The target was an HTH cro/C1-type domain-containing protein.

Target sequence: MRKEEPNKALIARLNEVYARGITKADMARIAGVSPQAVNSWFKKGVISKKSALAIADAVGVSIAWLLGEDVGEKDGMKPDEQRLLELYRQLPEEEQQNMLRIVSLRLKELDELYAKYMGRRIKGDAE

Starting binder: SNVKNVEVVEVPVIDRNEEEDFYVVRRFIVRAEGKTYVAEIAIERLLDGSEKIYLFLLLDGKTVGMKELKGGPNPSLEEVTEIVKRLISRL

Predicted starting complex, target first:
């Protein structure tokens, strides 16, 4: 049996949206859900992806921000992603291409490593 | 405007919770055009201390229409029927 705390960051973001003048009745209309469903979002700290997208689009915020992630309100970028993009833009074009190649190769290596670990289960040793 | 044979019956709101700032106070079963809707009148207490009242029209648990009730939460069944007819005609 599992107990979960409400997603307090989501509740805080919903209250920010509310304070901007988007009422709970507006949220019900925008998301196409019942009044009880909206009340449940604030009380239980859960929201469907469909509803979150509808609210985010209507308000003009990123869905990741609405769901409580530490990202830019408008662009949904984490602080380190913003910093990476700033640094990348300062590179000469040849260095930009080299960086993309290096990251792509590393991702491929990590994917292969993960597949190797998951492929080591004992099904082949059933004797 | 062209919706015919709309039947509206008020039913109890057993799960009413006035401690909430957004809650249902009246509920209706609506039959129209071979479909069954639920209409709900809800009150929202706003941050400035004011209240707004709405009628929500639901189909399969989803809001398909909404209207603010500026005359308060106690429209007659006939008034509710007219509001619901107009909301359905927009669908």
């Amino acid at each position: 049996m599992r107990k979960e705390e409400p997603n307090k960051a989501l509740i805080a973001r919903l209250n920010e949206v509310y304070a901007r003048g988007i009422t709970k009745a507006d949220m019900a209309r925008i998301a196409g859900v019942s009044p009880q469903a909206v009340n449940s979002w604030f009380k239980k700290g859960v929201i469907s992806k469909k509803s979150a997208l509808a609210i985010a689009d209507a308000v003009g915020v990123s869905i990741a921000w609405l769901l409580g992630e530490d990202v830019g309100e408008k662009d949904g970028m984490k602080p380190d992603e913003q910093r990476l993009l700033e640094l990348y833009r300062q590179l000469p074009e040849e260095e930009q291409q080299n960086m993309l190649r290096i990251v792509s190769l590393r991702l491929k290596e990590l994917d292969e490593l993960y597949a190797k670990y998951m492929g080591r289960r004992i099904k082949g040793d059933a004797e | 405007s062209n919706v015919k044979n709309v039947e509206v019956v008020e039913v109890p709101v057993i799960d009413r919770n006035e401690e909430e700032d957004f809650y249902v106070v009246r509920r209706f079963i609506v039959r129209a055009e071979g479909k069954t809707y639920v209409a709900e009148i809800a009150i929202e207490r706003l941050l400035d201390g004011s209240e707004k009242i709405y009628l929500f029209l639901l189909l399969d648990g989803k809001t398909v229409g909404m209207k603010e009730l500026k005359g308060g939460p106690n429209p007659s069944l006939e008034e509710v029927t007219e509001i619901v007819k107009r909301l359905i005609s927009r669908l």

Nothing here was measured; every structure and outcome is a computed prediction.

The first candidate put tyrosine in place of the binder's Glu44, on strand 3, and phenylalanine in place of Tyr54, on strand 4. Glu44 had hydrogen-bonded to the target's Thr23 and the backbone of Lys24 and Ala25, while Tyr54 rested against Ala25. Per the model, the pair probably impaired recognition severely. No reliable pose emerged, but losing glutamate's backbone hydrogen bonds was a plausible cause.

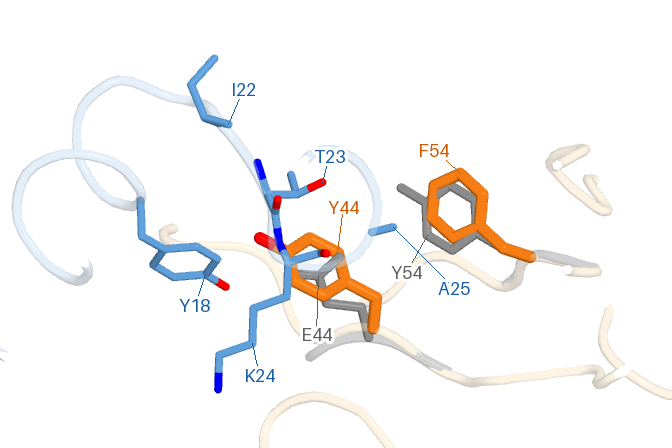
Tyr44 and Phe54 overlaid on the parent's pose near target Thr23, Lys24 and Ala25, with old side chains gray, new ones orange and target residues blue. In every panel, a dashed line is a polar contact in that particular model; the description keeps to bonds found in a majority of the models.

Next came histidine in place of Phe22, a strand 2 residue lying against the target's Lys24, Ala25 and Pro35. This was flagged as probably far looser than the parent, still the starting binder. The model could not place it confidently, suggesting that this largely nonpolar patch suited a polar ring poorly.

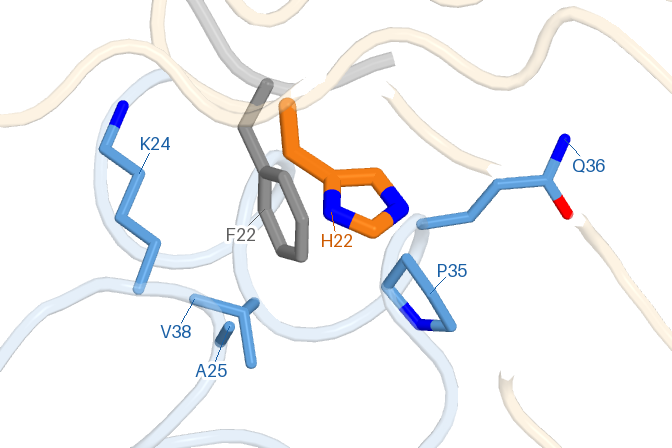
His22 overlaid on the parent's pose near target Lys24, Ala25 and Pro35.

On strand 5, glutamate went in place of Lys62, whose positive charge sat near the target's Lys50. With this edit present, the binder's hold was expected to stay about the same. Glu62 formed a salt bridge with Lys50, but such pairs often add little when water competes for them.

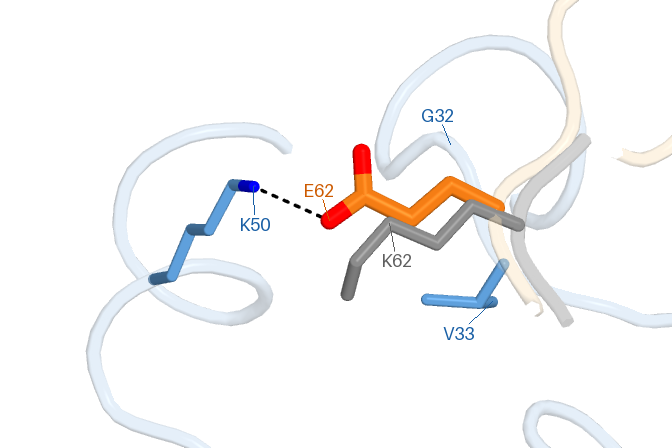
Glutamate in place of Lys62, with target Gly32, Val33 and Lys50.

Another candidate combined asparagine in place of Glu44 with alanine in place of Tyr54, both facing the target's Thr23 to Ala25 stretch. It showed essentially unchanged predicted binding and was set aside. Asn44 kept the hydrogen bonds to the target's backbone and traded Thr23 for Tyr18, while Ala54 made no lasting contact. Other contacts shifted too, but position 44 apparently could do without a charge.

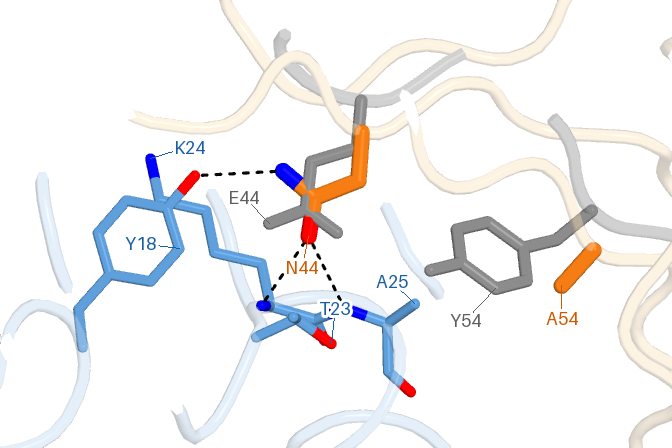
Asn44 and Ala54 with target Tyr18, Thr23, Lys24 and Ala25.

Isoleucine in place of Phe22 and leucine in place of Glu44 changed two neighbors of the target's Lys24 and Ala25. According to the model, recognition probably suffered badly, and no trustworthy pose was found. Leucine's side chain cannot accept hydrogen bonds, and isoleucine's branching may have fitted poorly; either could have been responsible.

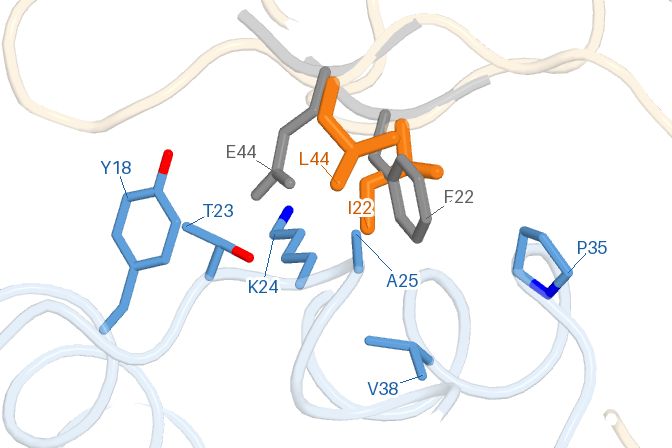
Ile22 and Leu44 overlaid on the parent's pose near target Lys24, Ala25 and Pro35.

In a binder loop, tyrosine went in place of Asp21, the salt-bridge partner of the target's Lys24. The candidate came out as probably looser than the parent. Tyr21 only grazed the lysine, apparently offering little in exchange for the charge pair.

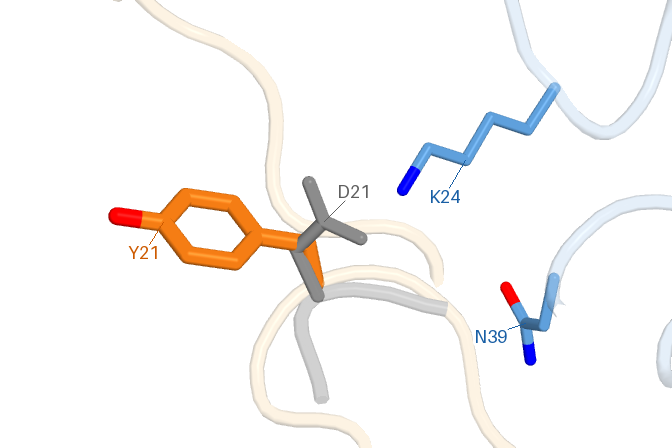
Tyrosine in place of Asp21, with target Lys24 and Asn39.

Tryptophan in place of Arg45 altered a strand 3 residue whose backbone hydrogen-bonded to the target's Tyr18. With tryptophan there, the hold was predicted to loosen. The pose was uncertain, and a contact made through the backbone did not explain why the side chain mattered.

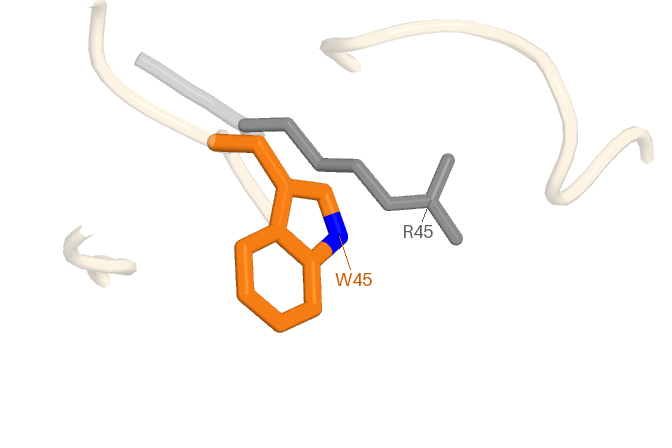
Tryptophan in place of Arg45, with no target residue near enough to draw.

Tyrosine in place of Phe22 was then paired with lysine in place of Glu44, again at positions touching the target's Lys24 and Ala25. The variant showed sharply reduced predicted binding and no dependable pose. A hydroxyl on the nonpolar patch, a positive charge beside the target's Lys24, or both may have been to blame.

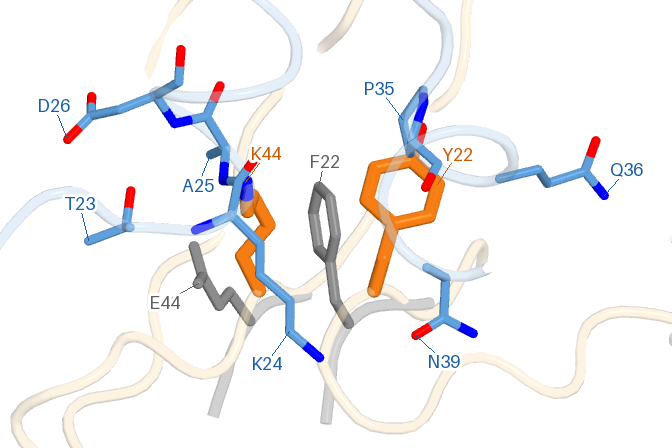
Tyr22 and Lys44 overlaid on the parent's pose near target Lys24, Ala25 and Pro35.

Aspartate in place of Arg45 came with asparagine in place of the loop residue Leu47; both originals contacted the target's Tyr18. Per the model, these edits probably impaired recognition. Asn47 still leaned on Tyr18, but Asp45 hardly reached it, and the binder's Leu46 left the target's Thr23. This edge of the interface seemed to have slackened.

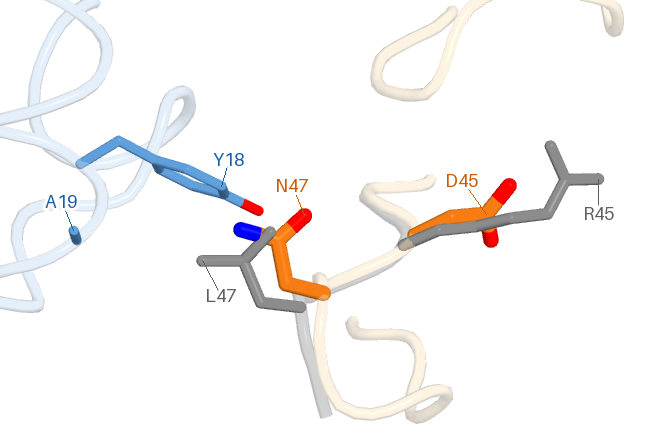
Asp45 and Asn47 with target Tyr18 and Ala19.

On strand 4, isoleucine went in place of Phe56, which covered the target's Ala25, Ala28 and Pro35. Predicted binding was about indistinguishable from the parent's, so phenylalanine stayed. Ile56 reached only Pro35, hinting that a smaller hydrophobic side chain could suffice if it kept that contact.

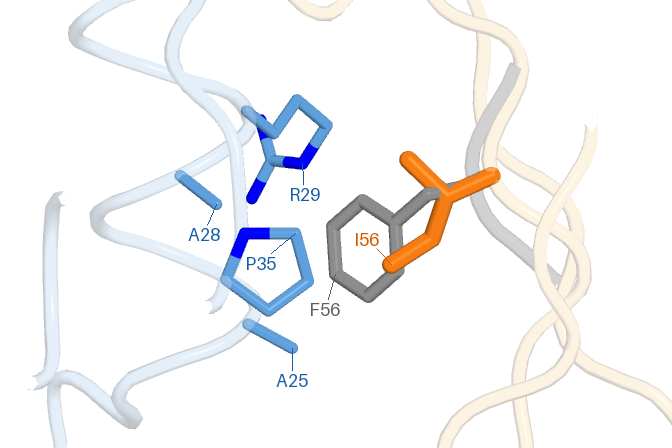
Isoleucine in place of Phe56, with target Ala25, Ala28 and Pro35.

The next candidate carried aspartate in place of Glu20 and leucine in place of Phe22. From its loop, Glu20 had engaged the target's Asn39 and Lys43, while Phe22 lay on the patch around Pro35. Provided both edits were present, the hold was expected to tighten, and this became the parent. Asp20 kept the hydrogen bond to Asn39 and the salt bridge with Lys43. Leu22 nestled against the target's Lys24 and Pro35, and its backbone gained a hydrogen bond to Asn39. That may have outweighed contacts lost at the target's Thr23, though neither edit was tested alone.

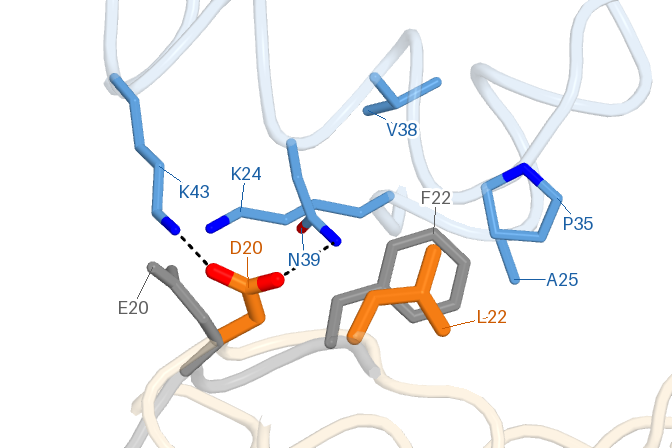
Asp20 and Leu22 with target Lys24, Pro35, Asn39 and Lys43.

Aspartate in place of Ile14, a loop residue without a stable target contact, accompanied phenylalanine in place of Tyr54, which touched the target's Ala25. The variant showed improved predicted binding, and both edits were carried forward. Asp14 remained unengaged and Phe54 still met Ala25, so the contacts did not explain the gain. The result did point to Tyr44 as the likelier problem in the first candidate.

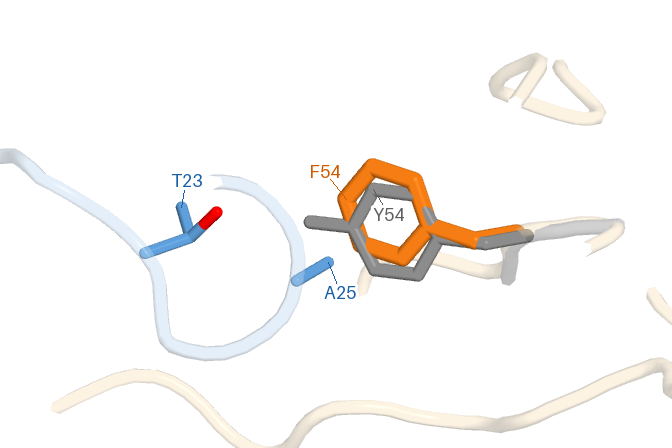
Phenylalanine in place of Tyr54, with target Thr23 and Ala25.

Alanine was then tried in place of Phe56, the ring spanning the target's Ala25, Ala28 and Pro35. By the model's account, this probably damaged recognition severely, leaving no convincing pose. Unlike isoleucine, alanine was presumably too small to cover the nonpolar surface.

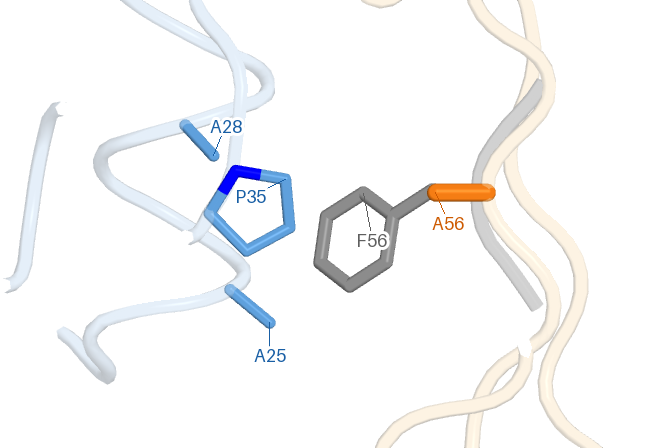
Alanine in place of Phe56, with target Ala25, Ala28 and Pro35.

On strand 3, tyrosine went in place of Ala42, which had no consistent contact with the target. It was flagged as probably far tighter than the parent and took over that role. Tyr42 reached the target's Pro35, and aromatic rings often sit favorably against proline. That packing likely more than repaid a lost backbone hydrogen bond between the binder's Thr63 and the target's Gly32.

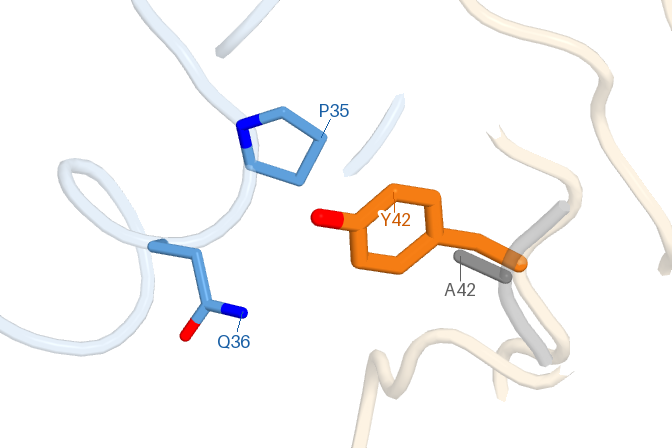
Tyrosine in place of Ala42, with target Pro35 and Gln36.

Isoleucine in place of Val38 changed another strand 3 residue lacking a regular target partner. With it present, the hold was predicted to remain about level, and the edit was dropped. Ile38 found no partner either, which probably explained the indifference.

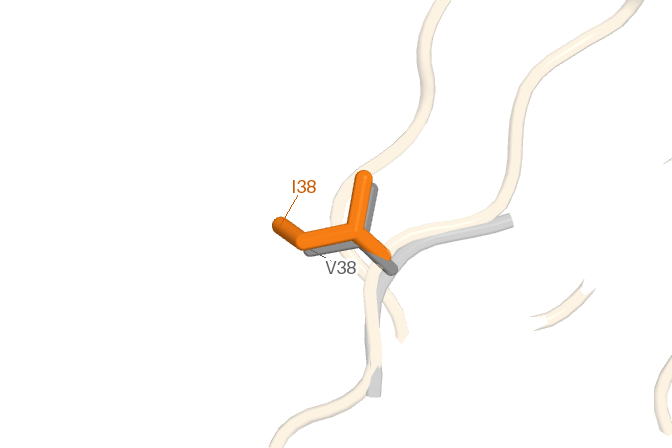
Isoleucine in place of the binder's Val38, with no target residue near enough to draw.

Tryptophan in place of Leu22 was combined with threonine in place of Glu44. In this parent, Leu22 touched the target's Lys24, Ala25, Pro35 and Asn39, while Glu44 hydrogen-bonded to its Tyr18 and the backbone of Lys24 and Ala25. The variant showed greatly reduced predicted binding and could not be placed reliably. Tryptophan may have been too bulky, threonine too short, or both.

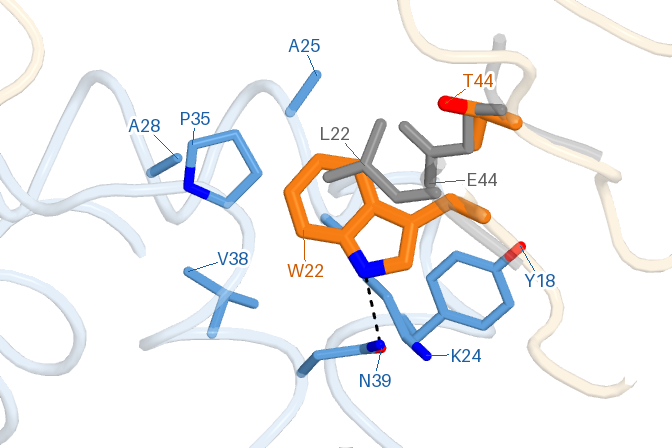
Trp22 and Thr44 with target Tyr18, Lys24, Ala25 and Pro35.

The best design overall carried Asp14, Asp20, Leu22, Tyr42 and Phe54. It had a confidently modelled interface and was predicted to bind far better than the start.

Its sequence: SNVKNVEVVEVPVDDRNEEDDLYVVRRFIVRAEGKTYVAEIYIERLLDGSEKIFLFLLLDGKTVGMKELKGGPNPSLEEVTEIVKRLISRL

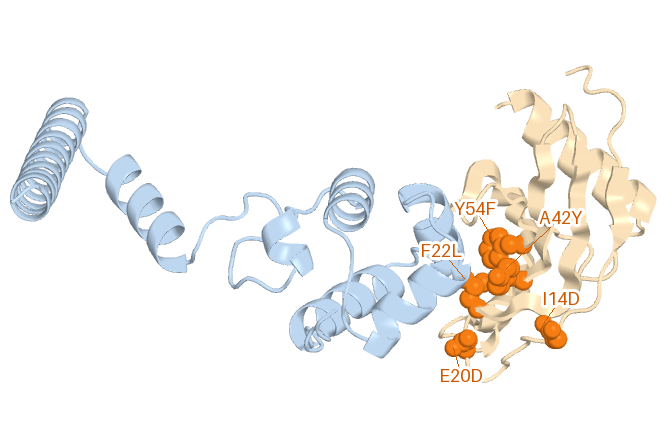
The final complex, with the target pale blue, the binder pale orange and side chains that differ from the start as orange spheres.

For this target, the predictions favored hydrophobic cover over its Ala25, Ala28 and Pro35. On the binder, that meant leucine at 22, phenylalanine at 54, a sizeable nonpolar residue at 56 and tyrosine at 42, the only edit shown to help on its own. Around that core, they favored a hydrogen-bond acceptor at 44, glutamate or perhaps asparagine, reaching the backbone of the target's Lys24 and Ala25. Acidic residues at binder positions 20 and 21 paired with the target's Lys43 and Lys24, while the binder's Arg45 and Leu47 held the edge at the target's Tyr18.

The predictions argued against histidine at 22, alanine at 56, tyrosine at 21 and tryptophan at 45. Every candidate that changed 22 and 44 together fared far worse, so those positions called for the most caution. Reversing the charge at 62 or slightly enlarging 38 brought no predicted benefit.